Fitting a minibinder to a bifunctional DNA primase/polymerase

How does a small protein grip a surface that mixes aromatic rings, aliphatic patches and charged groups? It must cover the oily parts while compensating any polar group it strips of water. That is the problem posed by this site on the N-terminal region of a bifunctional DNA primase/polymerase. Nothing here is measured at the bench: all structures and effects on binding are computed.

The target: MRAHLVTGAEREAAVRHWLLAALPDGERTAAAADWATRGVTVLPCGTLFSAARLPADIVASAAGSADWATIDRYLAASFDGPVFCTGDRGLYVALVPPSAVRTWTVPGVALLGRGSAVTVPAPGLTRDRTARPYWAVPMKSPGVLCLPEDVANIAHRGLRRGLSCG

The starting binder, 80 residues long: MVRLDRFVRPGSSVPLSNPDAEDTEGVGVFLHVNPSGVVNIYVGDTVFSFRNLREARRALRSPRFQRRLERAIRRAARRR

Co-folded model of the target and the binder:
Amino acid sequence: MRAHLVTGAEREAAVRHWLLAALPDGERTAAAADWATRGVTVLPCGTLFSAARLPADIVASAAGSADWATIDRYLAASFDGPVFCTGDRGLYVALVPPSAVRTWTVPGVALLGRGSAVTVPAPGLTRDRTARPYWAVPMKSPGVLCLPEDVANIAHRGLRRGLSCG
Amino acid sequence: MVRLDRFVRPGSSVPLSNPDAEDTEGVGVFLHVNPSGVVNIYVGDTVFSFRNLREARRALRSPRFQRRLERAIRRAARRR
């Protein structure tokens, strides 16, 4: 044997396990149950990922549209890493490497690191499944995160367009 | 050197190395055992698949596989 093609379901299962590994072993079963029953769970930042909180109006300005489907396509084209939209649609949260905290200077975008936590939707919840919150850009593979410069680029574009928008 | 020193049940996973918040070059290596027993080791976009945990553990002891793993780690680190 050996030619094993990893399926999308296998990658999603691995992504679930990777995200839960942000928690201590004893807390992981309860968090998985939260995902199964409520669609969300709270995960700590600063160990496996940090969270960049992009205000939705900045993202809409960067995309040049208020249409949710257009914004999701823009994000999928702009990021190789995972981005979820919060349930109140006020934020897009991009998961970045924990090391991003050392050089973070992006105006208008809070970076949540060690000591903070985020409410994270279950990995399979996307907008085409009418979930809230949902992954605008799902995590492709365990630990594949957004590049901090991609977050910075979108924030700067959105701020520039917001200032020019008439 | 990435090691696996413990048993991992089917359907479970273990990080073999984690990015440290204080380490700008840390790259996570993540092992997942499917319910079928197939073992996948993820390093960024790269995946290494093994029939079972015994074969994955044997590969991790192999200098040849360690060099492949190091190349995958360096590749993933360049994208950060």

Q: Binder Val47, on the fourth strand, rests against target Val6, while loop residue Glu22 has no steady partner. Is the Glu22→Gln + Val47→Leu variant predicted to bind more tightly than the starting design?

A: No, far less tightly, and it cannot be placed reliably on the target. Leucine may fit poorly beside Val6, but neither replacement is tested alone.

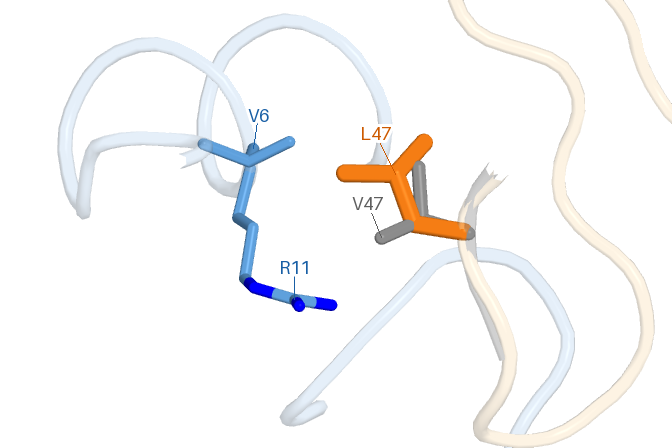
Val47→Leu near target Val6 and Arg11, with the variant laid onto the earlier pose, the old side chain gray, the new orange and target residues blue. Only one of the repeated predictions is pictured each time, with dashes for its possible hydrogen bonds; the discussion ignores those that don't recur across predictions.

Q: Binder Phe30, on the second strand, lies against target His17, Trp18 and Pro142, and binder Ser12 grazes His17. Is predicted binding better after Ser12→Thr + Phe30→Gln, or not?

A: It's far worse, with no dependable binding arrangement. Losing a ring that nestles among other rings is a plausible cause, though the threonine could contribute.

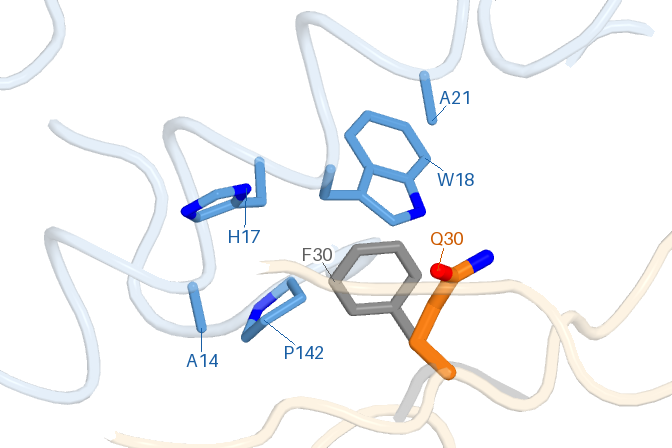
Phe30→Gln, laid onto the earlier pose, with target His17, Trp18 and Pro142.

Q: Binder Arg79, on the second helix, forms a salt bridge with target Asp80. Is Phe30→Asn + Arg79→Leu, which replaces both it and that same ring, a predicted improvement?

A: No, it's on par. Asn30 still touches target Trp18 and Pro142, and hydrogen-bonds to Trp18 and the Pro142 backbone. Leu79 only brushes Asp80. Elsewhere, binder Phe48 and Arg80 reach target Met1 and Leu145, while binder Asn18 leaves target Leu48. Well-placed hydrogen bonds may make up for the missing ring.

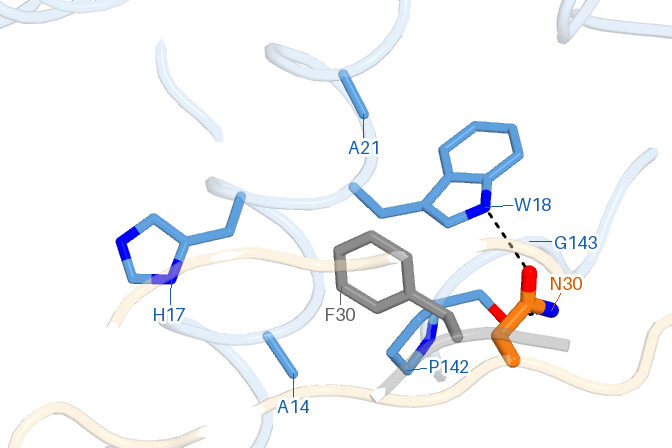
Phe30→Asn with target His17, Trp18, Pro142 and Gly143.

Q: Binder Tyr42, on the third strand, covers target Ala14 and Pro142, and Glu22 is unengaged. Does the Glu22→Gly + Tyr42→Phe variant bind more tightly in the model?

A: No, about as tightly. Phe42 keeps those partners and adds target Val6 and Arg11, the Gly22 backbone hydrogen-bonds to target Ser99, and binder Phe48 meets target Met1. The tyrosine hydroxyl seems dispensable here.

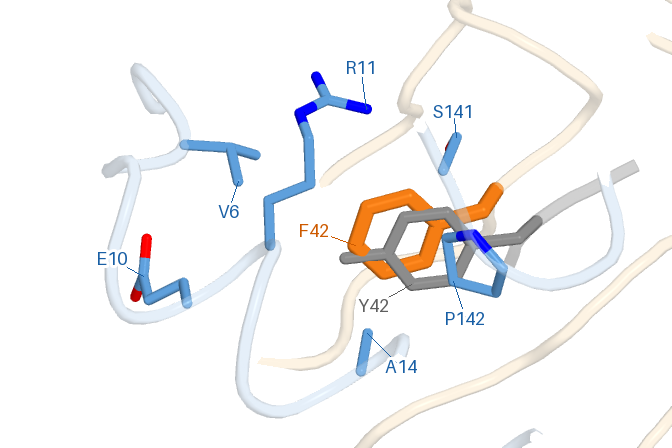
Tyr42→Phe with target Val6, Arg11, Ala14 and Pro142.

Q: Binder Ala21 is another loop residue without a steady partner. Is predicted binding better after Ala21→Asp + Tyr42→Phe, or not?

A: Not better; essentially unchanged. Asp21 stays unengaged, Phe42 touches target Arg11, Ala14 and Pro142, and binder Phe48 again meets Met1. The ring probably does the work at position 42.

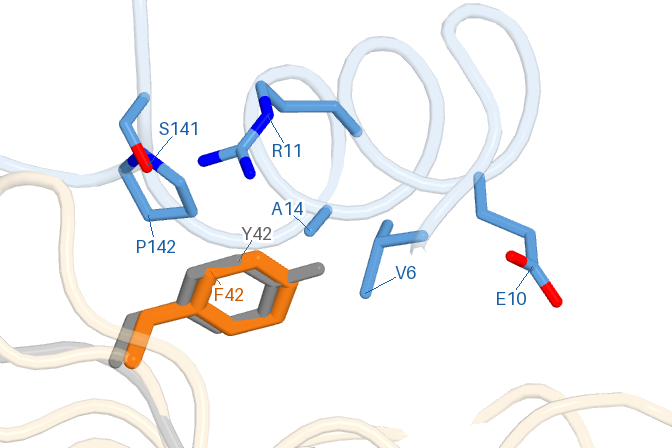
Tyr42→Phe with target Arg11, Ala14 and Pro142.

Q: Binder Asn34, on the second strand, hydrogen-bonds to target Glu10, and Ser49, on the fourth, sits against target His4. Is Asn34→Ser + Ser49→Ala an improvement?

A: No, it's a predicted step backward, and its placement is uncertain. Serine may be too short to reach Glu10, or the hydroxyl at 49 may be missed; the two effects cannot be separated.

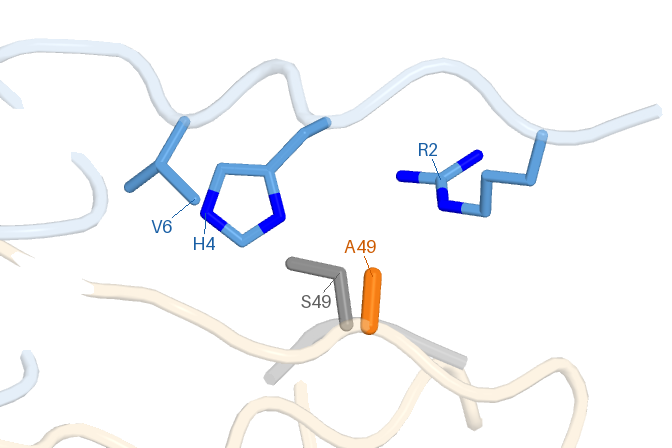
Ser49→Ala with target Arg2, His4 and Val6.

Q: Arg79→Val changes only the binder residue paired with target Asp80. Is this variant expected to bind more tightly?

A: No, about as tightly. Val79 makes no lasting contact, so the salt bridge appears to add little, as is common when water competes for the charges.

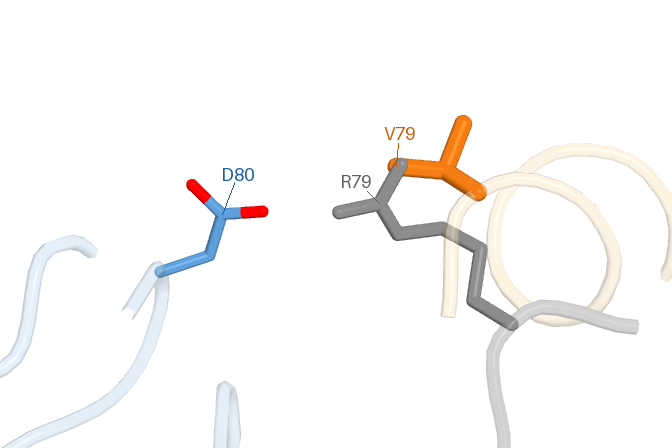
Arg79→Val with target Asp80.

Q: Binder loop residue Pro19 skims target Thr47 and Leu48, while Phe30 lies on His17, Trp18 and Pro142. Is computed binding better after Pro19→Tyr + Phe30→Leu, or not?

A: It's much worse, and no trustworthy complex emerges. Leucine offers neither a flat ring nor asparagine's hydrogen bonds, but losing proline could also unsettle the loop.

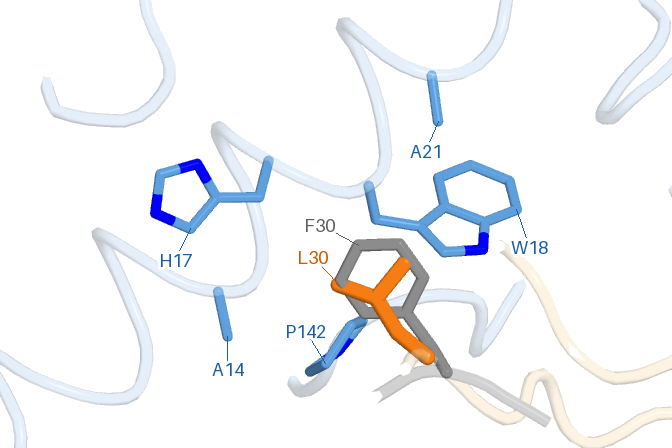
Phe30→Leu with target His17, Trp18 and Pro142.

Q: Binder Gly28, in the loop before the second strand, has no steady target contact. Is Gly28→Ala an improvement over the starting design?

A: Yes, a large predicted improvement. Ala28 settles against target Gly143, and binder Pro19 now meets target Trp18. The methyl group may fill a small gap, or help by restricting a flexible backbone. This variant becomes the best design so far.

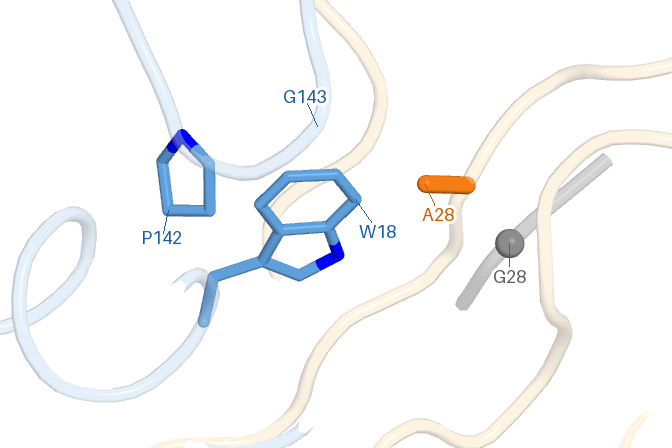
Gly28→Ala with target Trp18, Pro142 and Gly143.

Q: In that design, first-strand Ser13 touches target His17, and Tyr42 touches target Arg11, Ala14 and Pro142. Does Ser13→Glu + Tyr42→Phe tighten modelled binding?

A: No, it loosens it greatly, leaving no reliable pose. Since Phe42 is tolerated in earlier variants, suspicion falls on glutamate, whose length and charge may not fit beside His17.

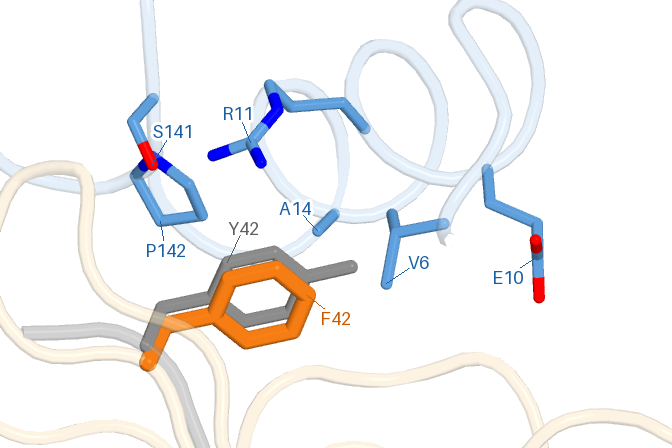
Tyr42→Phe, laid onto the earlier pose, with target Arg11, Ala14 and Pro142.

Q: Binder Ser49 lies against target His4. Is predicted binding better after Ser49→Val, or not?

A: It's far worse. The binder shifts: Val49 makes a backbone-to-backbone hydrogen bond with target Arg2, and the first strand meets target Asp25, Arg28 and Leu48. Binder Ser13, Asn18 and Pro19 lose their hold on His17, Leu48 and Trp18, respectively. A branched, nonpolar side chain apparently suits this spot poorly.

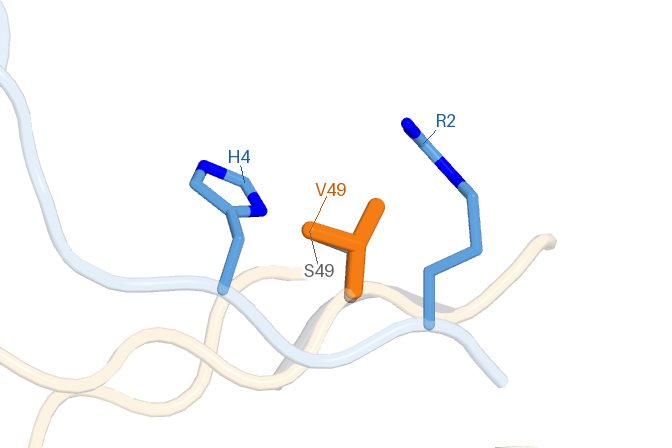
Ser49→Val with target Arg2 and His4, the old binder laid onto the new pose.

Q: On the binder's first strand, Ser12 grazes target His17 and Pro15 grazes target Ala21. Is Ser12→Gly + Pro15→Phe an improvement over the best design so far?

A: Yes, a predicted improvement. Gly12 still only grazes His17, but Phe15 spreads across target Trp18, Ala21 and Leu48. Binder Asp20, Ala21 and Glu22 engage target Pro97, Ser99 and Gly46, respectively, while binder Asn18, Pro19 and Ala28 give up contacts with Leu48, Trp18 and Gly143. Burying a ring on an oily patch is the likeliest explanation, though glycine's share is unknown. Both replacements are carried forward with Ala28.

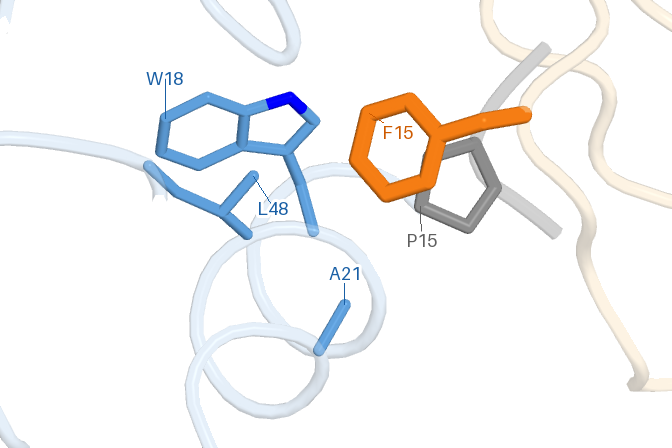
Pro15→Phe with target Trp18, Ala21 and Leu48.

Q: Binder Ser13 still rests on target His17. Is the Ser13→Ala variant predicted to bind more tightly than this new best design?

A: No, far less tightly. Ala13 keeps that contact, but binder Pro19 leaves target Leu48, and Asp20 leaves target Pro97 and Pro98. The hydroxyl seems to matter, although the local contacts do not show why.

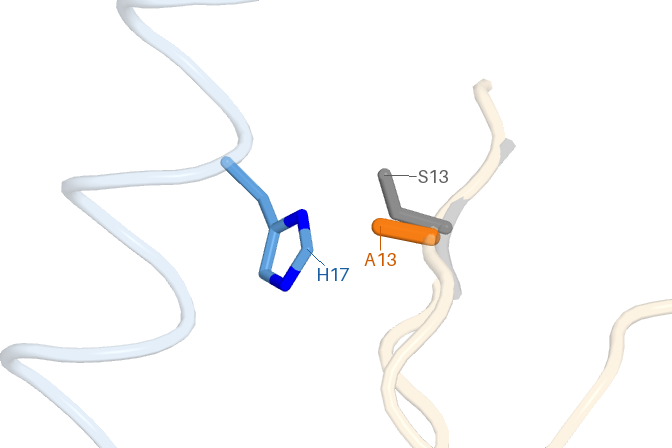
Ser13→Ala with target His17.

Q: With Gly12 and Phe15 in place, binder Ser49 remains against target His4. Is computed binding better after Ser49→Val in this setting, or not?

A: It's far worse again. Val49 still touches His4, and binder Ala21 and Glu22 gain contacts with target Pro98 and Arg102, but Asp20 loses its packing on Pro97 and Pro98 and its bond to the Ser99 backbone. Valine may alter how the whole binder sits.

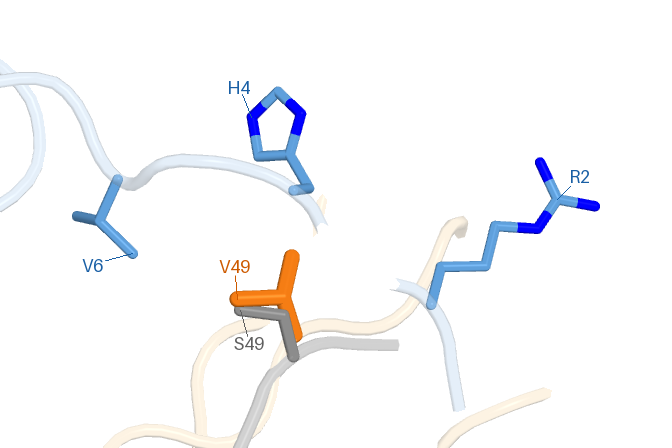
Ser49→Val with target Arg2, His4 and Val6.

Q: Binder Glu22 now lies against target Gly46, Pro98 and Val101 and hydrogen-bonds to the Arg114 backbone, while Tyr42 covers Ala14 and Pro142. Is Glu22→Pro + Tyr42→Phe an improvement?

A: No, it's a large predicted step backward. Phe42 keeps the same partners, but Pro22 holds none, and binder Asp20 again loses its grip on target Pro97, Pro98 and the Ser99 backbone. Proline is the likelier cause, since it removes glutamate's reach and constrains the loop.

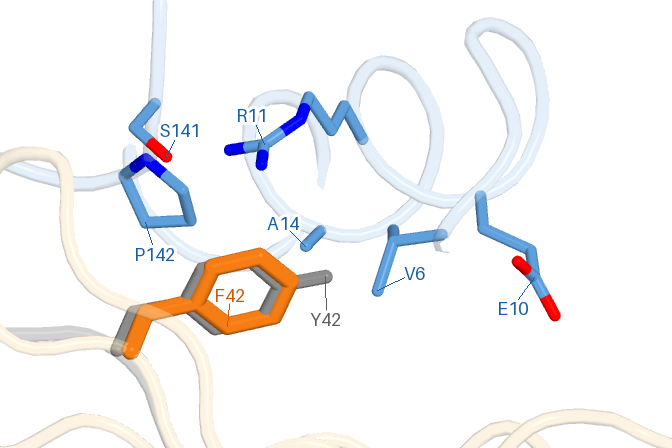
Tyr42→Phe with target Ala14, Ser141 and Pro142.

The best design overall carries Ser12→Gly + Pro15→Phe + Gly28→Ala. It is predicted to bind far better than the start, with a confidently modelled interface.

Its sequence: MVRLDRFVRPGGSVFLSNPDAEDTEGVAVFLHVNPSGVVNIYVGDTVFSFRNLREARRALRSPRFQRRLERAIRRAARRR

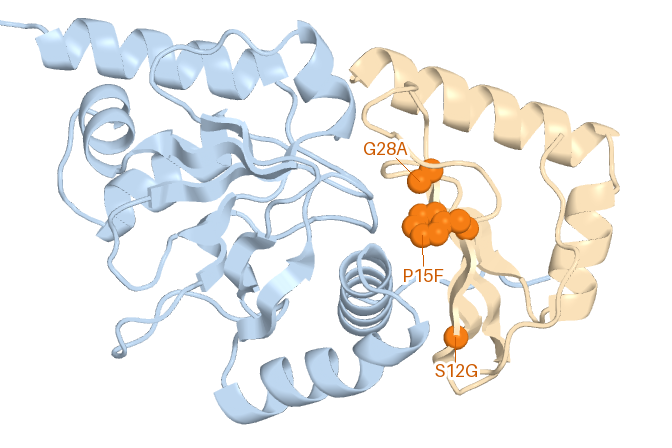
The whole final complex, target pale blue and binder pale orange, with side chains that differ from the start as orange spheres.

What, then, does this target want? The predictions favor a binder whose strands lay aromatic rings around target Ala14, His17, Trp18, Leu48 and Pro142: phenylalanine at 15 (tested only with glycine at 12), phenylalanine at 30, and tyrosine or probably phenylalanine at 42. Asparagine can apparently stand in at 30, whereas the paired variants carrying glutamine or leucine there fare badly.

Around those rings, the predictions favor alanine over glycine at binder position 28, and small, polar serines at 13 and 49, facing target His17 and His4. They argue against alanine at 13 and valine at 49 and, less directly, against glutamate at 13 and proline at 22. Binder Asp20 and Glu22 are worth keeping for the loop's hydrogen bonds to target Ser99 and Arg114, as are Asn34 and Val47, on weaker evidence. The charge at binder position 79 appears optional.